The target is the immunity protein Imm1 from Actinoplanes, or possibly one domain of it.

Target sequence: MSAHEIYDLVDGIALVIAGWDPGHGSYYVHIYEDGDAWPCPSIELGDDATPITEPEWVLDILDGYATAPEGFVETLRADAEKEGVSDMQAMLAVAQPLSAAYQLSETEVPF

Starting binder, 77 residues: NEKKEIIIFFAFYFAKRIFKLEKDLSKILEMAEKKAKKKGNESNKKYLEPYIELAKSVAENLYIYKQAFLAALELLQ

The target site comprised a strand (Ser42 to Leu45), an acidic loop (Asp47 to Pro51), a helix and adjoining loop bearing Trp57, Asp60, Ile61, Asp63 and Tyr65, and a nonpolar stretch including Ala100, Leu104 and Phe111. The binder met it with two helices. All structures and effects on binding were computed, not measured. Each design was compared with its parent, the best binder up to that point.

## Design 1: Lys3, Glu53 and Ser57

With Lys3→Trp + Glu53→Leu + Ser57→Val, predicted affinity fell sharply. Trp3 reached target Phe111, and Leu53 lay against target Trp57 as glutamate had. Val57 touched target Pro51 but lacked the hydroxyl with which serine could hydrogen-bond to the backbone of target Ala49. The added nonpolar contact may not have repaid that loss.

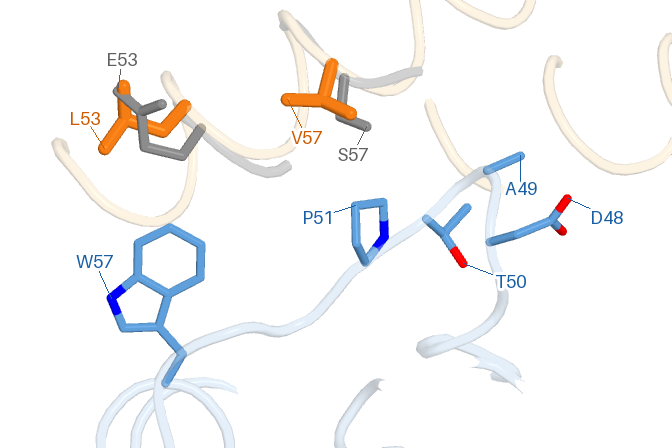
Ser57→Val and Glu53→Leu near target Ala49, Pro51 and Trp57, with old side chains gray, new ones orange and target residues blue. The close-ups each come from a single predicted structure, whose polar contacts are dashed; the description keeps to bonds found in a majority of the models.

## Design 2: Ile7 and Leu54

Ile7→Phe + Leu54→Trp scored far below the parent. Ile7 had only grazed target Leu104 and Val109, while Leu54 had rested on target Thr50. The variant had no reliable binding pose, so crowding by the larger rings is only a conjecture.

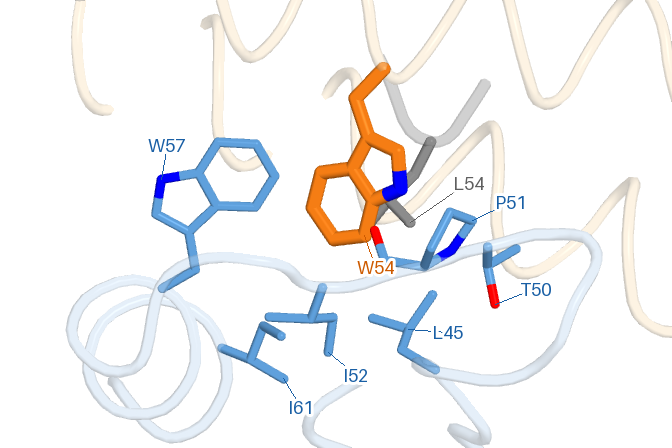
Leu54→Trp amid target Leu45, Thr50, Trp57 and Ile61.

## Design 3: Lys27 and Lys39

Lys27→Arg + Lys39→Tyr was predicted to improve binding. Lys27 had scarcely reached the target strand, whereas arginine, with its longer reach and multiple donors, hydrogen-bonded to the backbone of Ser42 there and lay along Ile43. Tyr39 bonded to target Asp63 from a previously idle position, and binder Lys34 gained a bond to target Tyr65. Either change could have been responsible, and both passed into the new parent.

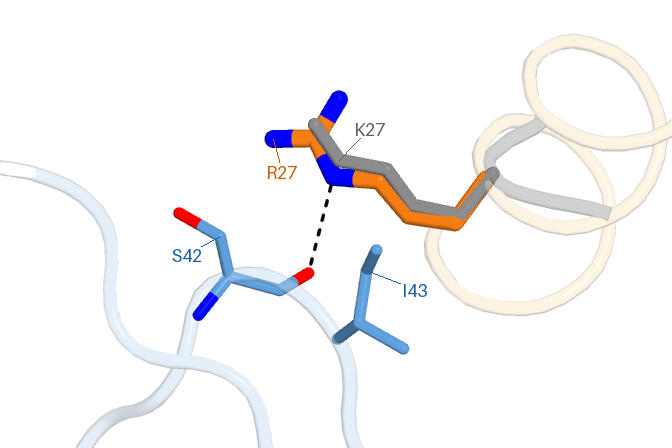
Lys27→Arg beside target Ser42 and Ile43.

## Design 4: Lys23, Val58 and Ala68

Predicted affinity fell steeply with Lys23→Tyr + Val58→Trp + Ala68→Leu. Tyr23 bonded to the backbone of target Ser42, and Trp58 engaged target Leu45, Thr50 and Pro51. However, the pose shifted: position 68 left target Ala101, binder Phe14 left target Ala100 and Leu104, and binder Ile28 left target Leu45. The bulky residues apparently gained local contacts at the expense of the wider fit.

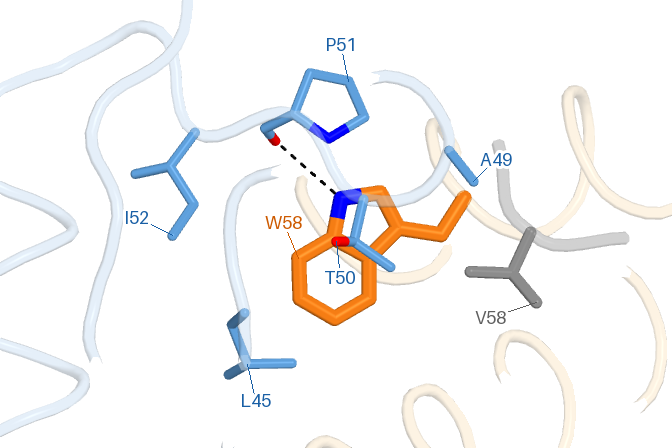
Val58→Trp near target Leu45, Thr50 and Pro51.

## Design 5: Arg27, Ala68 and Ala72

Arg27→Met + Ala68→Gly + Ala72→Gly was predicted to impair binding severely, and no dependable pose emerged. Methionine could not supply arginine's bond to target Ser42, and Gly68 lacked the methyl group that had met target Ala101. The glycines may also have weakened the second helix.

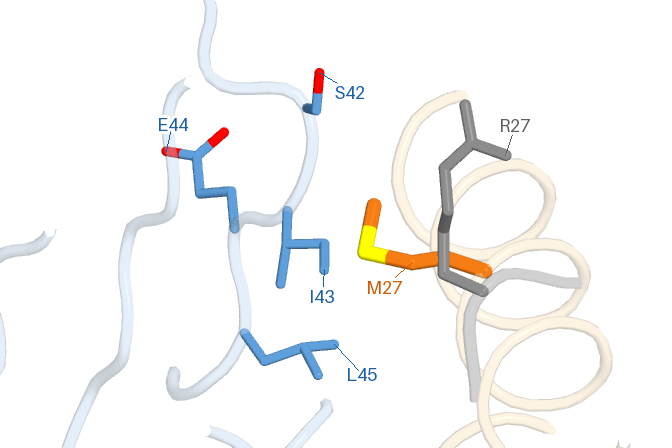
Arg27→Met along the target strand from Ser42 to Leu45.

## Design 6: Asp24 and Ala68

The pair Asp24→Ser + Ala68→Arg scored well below the parent, with an uncertain pose. Asp24 had touched target Thr50 while lying near the like-charged target Asp47. Any relief of repulsion was perhaps outweighed by lost packing, or by placing a long, charged chain where alanine had met target Ala101.

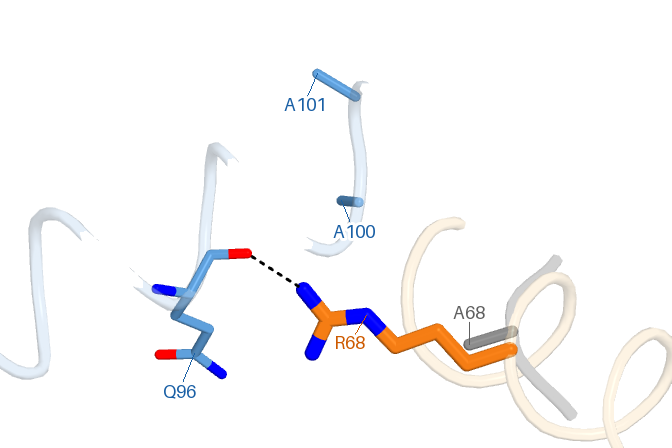
Ala68→Arg near target Gln96, Ala100 and Ala101.

## Design 7: Lys20 and Glu53

Lys20→Gln + Glu53→Asp brought a large fall in predicted affinity. Neutral glutamine gave up lysine's salt bridge to target Asp47 and found no steady partner. Asp53 still touched target Trp57, although binder Lys35 no longer packed against target Asp63. The missing charge pair was a plausible cause.

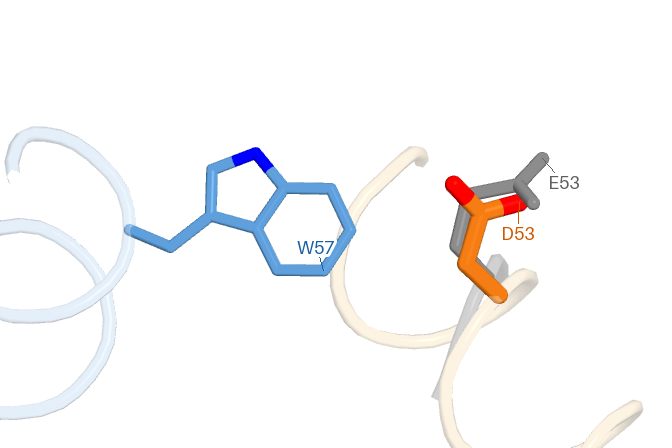
Glu53→Asp against target Trp57.

## Design 8: Ala32 and Tyr51

Predicted affinity rose with Ala32→Gly + Tyr51→Phe. Tyr51 had hydrogen-bonded to the backbone of target Asp60; without the hydroxyl, the ring settled against target Ile61 and Phe111. Gly32 only brushed that phenylalanine, but binder Leu29 now reached it and target Pro110, and binder Met31 met target Ile61. Closer nonpolar packing seemingly outweighed the lost bond and the loss of the binder's Phe14 and Lys34 contacts. This design became the parent.

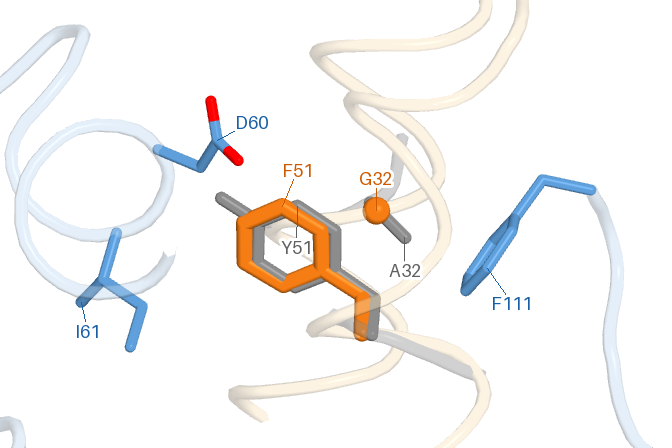
Tyr51→Phe and Ala32→Gly near target Asp60, Ile61 and Phe111, with the old binder laid onto the new pose.

## Design 9: Leu48, Leu54 and Glu60

Leu48→Glu + Leu54→Met + Glu60→Arg scored far below the parent. Glu48 set a carboxylate against target Phe111, probably a poorer partner than leucine. Met54 moved from target Thr50 to Leu45 and Ile61, and Arg60 from target Tyr102 to Ser99. The binder also lost the Tyr39 hydrogen bond and some packing by Leu29 and Met31.

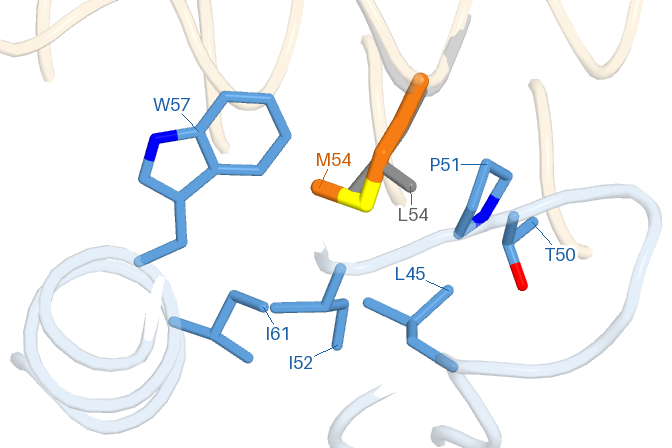
Leu54→Met among target Leu45, Thr50 and Ile61.

## Design 10: Arg17, Lys20 and Lys56

For Arg17→Leu + Lys20→Glu + Lys56→Phe, predicted affinity fell heavily and the binder could not be placed reliably. Arg17 had paired with target Asp47 and Asp48, Lys20 with target Asp47, and Lys56 had lain on target Leu104. Removing these salt bridges and facing the acidic loop with glutamate probably turned attraction into repulsion.

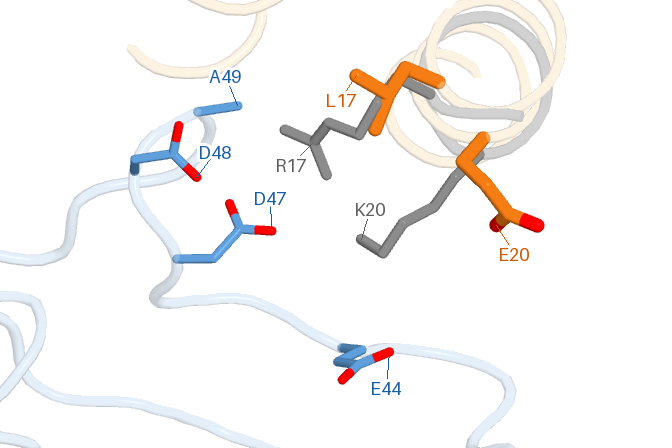
Arg17→Leu and Lys20→Glu by target Asp47 and Asp48, with the variant laid onto the parent's pose.

## Design 11: Lys20, Leu29 and Ala55

Lys20→His + Leu29→Met + Ala55→Val was predicted to impair binding. None of the new side chains held a steady contact. Histidine, shorter and mostly uncharged, did not maintain the bridge to target Asp47, while Met29 gave up leucine's packing on target Val109, Pro110 and Phe111.

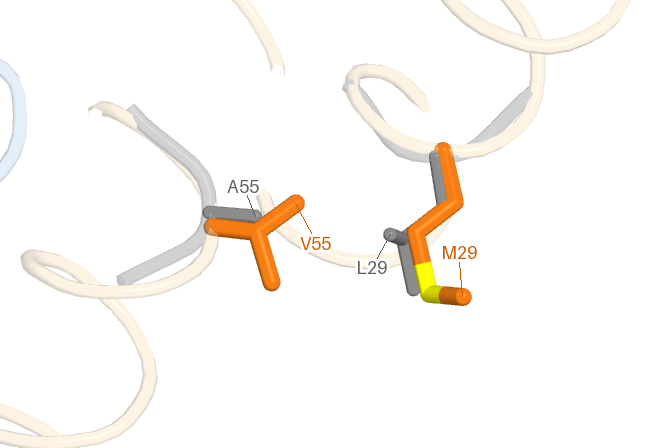
Leu29→Met and Ala55→Val, with the old binder laid onto the new pose and no target residue near enough to draw.

## Design 12: Leu29, Pro50 and Ala59

Leu29→Ile + Pro50→Leu + Ala59→Phe scored far below the parent, without a trustworthy pose. Besides Leu29's packing, the changes put at risk Pro50's fit against target Trp57 and Asp60, and Ala59's against target Tyr102 and Leu104. These compact residues may have left little room for larger ones.

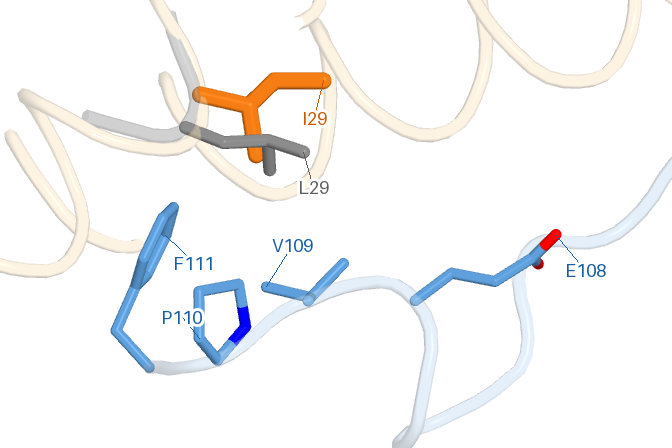
Leu29→Ile near target Val109, Pro110 and Phe111, with the variant laid onto the parent's pose.

## Design 13: Arg17 and Leu29

Predicted affinity fell markedly on making Arg17→Trp + Leu29→Phe. Trp17 merely skimmed target Asp47, forfeiting arginine's salt bridges, and Phe29 made no lasting contact. The pose shifted, and binder Met31 left target Ile61. An aromatic ring seemed a poor substitute for positive charge at this loop.

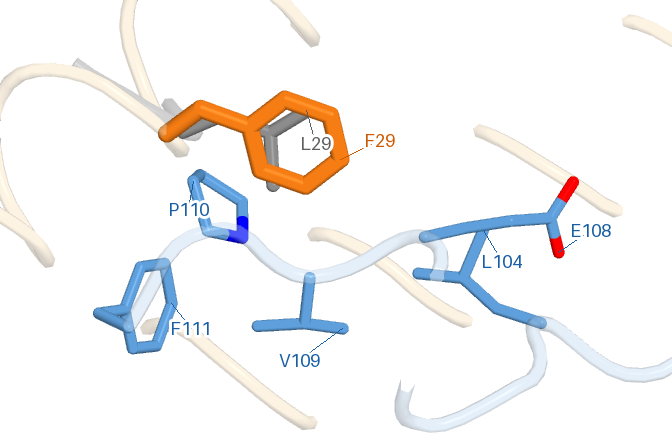
Leu29→Phe near target Val109, Pro110 and Phe111.

## Design 14: Met31 and Glu49

Met31→Phe + Glu49→Asn was predicted to impair binding greatly, leaving the pose unresolved. Flexible Met31 had fitted among target Ile43, Ile61 and Tyr65, where a rigid ring might not. The shorter Asn49 may also have missed target Trp57, which glutamate had touched.

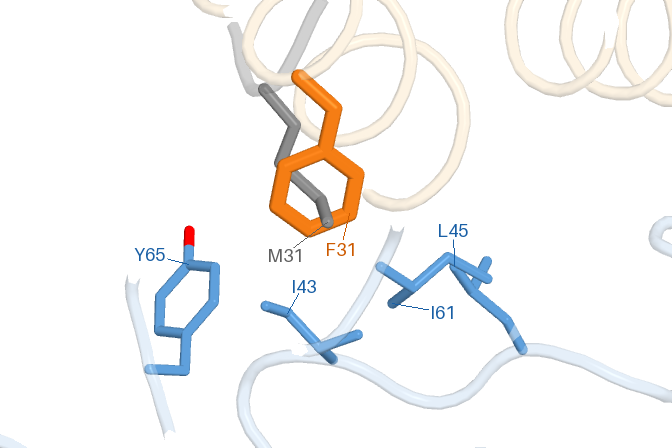
Met31→Phe among target Ile43, Leu45, Ile61 and Tyr65.

## Design 15: Lys16, Leu21 and Asn61

Lys16→Arg + Leu21→Thr + Asn61→His scored above the parent. Asn61 had touched target Ala49; histidine kept that contact, packed against target Asp48 and hydrogen-bonded to its backbone. Arg16 made no steady contact and Thr21 only a marginal one, making His61 the likeliest contributor, though it was not tested alone. The pose shifted, bringing binder Asp24 onto target Thr50 while Arg17 let go of target Asp48 and Leu29 of target Pro110 and Phe111. All three changes were carried forward.

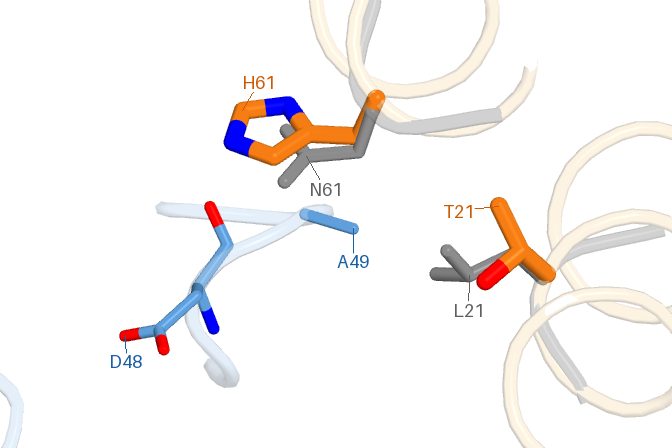
Asn61→His and Leu21→Thr beside target Asp48 and Ala49, with the old binder laid onto the new pose.

## Design 16: Asp24 and Leu54

With Asp24→Asn + Leu54→Tyr, predicted affinity fell substantially. Asn24 removed the like-charge pairing with target Asp47, and Tyr54 bonded to the backbone of target Thr50 while contacting target Ile52, Trp57 and Ile61. Yet the pose moved: binder Arg17 exchanged target Asp47 for Asp48, and Lys20 lost target Glu44. Accommodating the ring may have pulled the binder out of register.

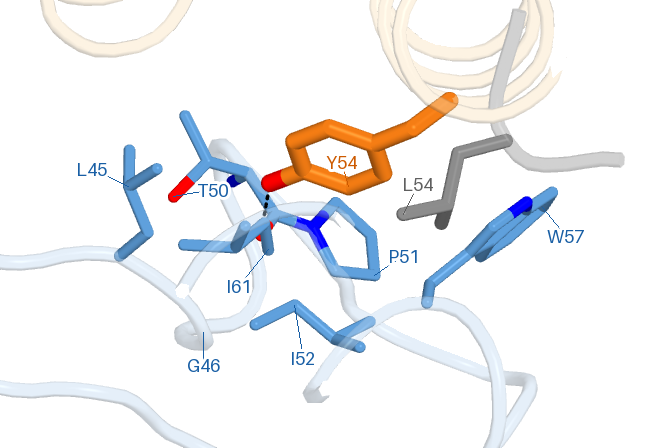
Leu54→Tyr among target Thr50, Ile52, Trp57 and Ile61.

## Design 17: Tyr39, Glu53 and Leu54

Tyr39→Pro + Glu53→Asp + Leu54→Ile scored far below the parent. Asp53 stayed on target Trp57, and Ile54 touched both it and target Thr50. Pro39 lost the hydrogen bond to target Asp63, and binder Lys35 lost its bond to that residue's backbone. Proline may also have distorted the first helix.

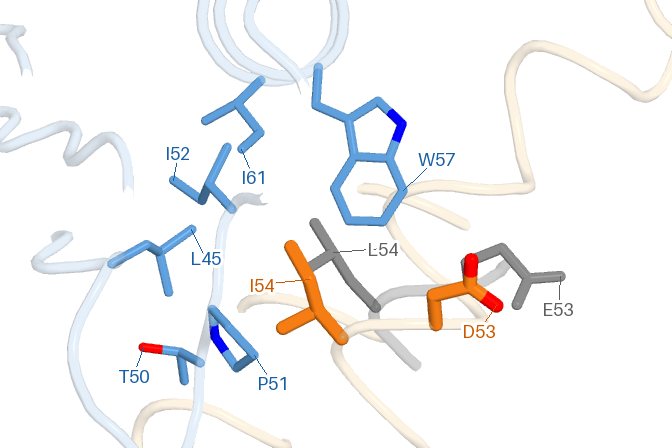
Leu54→Ile and Glu53→Asp near target Thr50 and Trp57.

## The resulting binder

Design 15 was the best overall, scoring far above the start with a confidently predicted interface. It combined Lys16→Arg + Leu21→Thr + Lys27→Arg + Ala32→Gly + Lys39→Tyr + Tyr51→Phe + Asn61→His.

Final sequence: NEKKEIIIFFAFYFARRIFKTEKDLSRILEMGEKKAKKYGNESNKKYLEPFIELAKSVAEHLYIYKQAFLAALELLQ

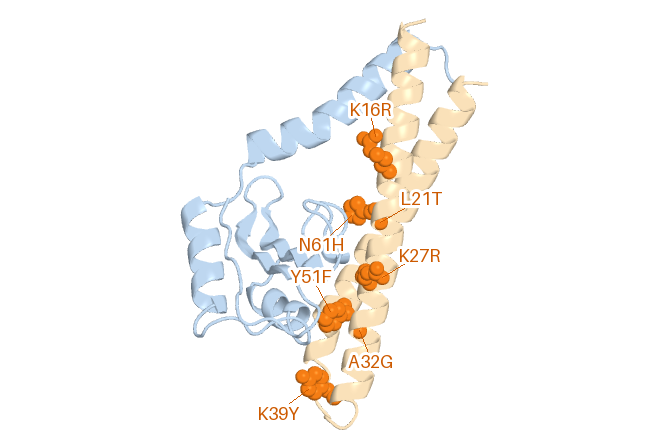
The final complex, with the target pale blue, the binder pale orange and side chains that differ from the start as orange spheres.

## What the target wants

Because changes always came in groups, preferences at single positions remain inferences. The predictions favored positive charge at binder positions 17 and 20, facing target Asp47, and Lys35, Lys38 and Tyr39 around target Asp63. They also favored side chains able to hydrogen-bond to exposed target backbone, such as Ser57 and His61 at the acidic loop. Arginine suited position 27 beside the strand, although its hydrogen bond was absent from the final model.

Nonpolar positions appeared to need fit more than size: binder Phe51 on target Ile61, Leu54 on target Thr50, Met31 on target Tyr65, Ile28 on target Leu45, Pro50 on target Trp57, and Phe10 on target Ala100 and Leu104.

The predictions argued against removing the positive charges at binder positions 17 and 20, against aromatic rings at 31, 54, 58 or 59, and against replacing Leu54 or Ala68. Neutralizing Asp24 brought no predicted gain in the combinations tried, and extra contacts from large side chains did not pay when the rest of the interface slipped.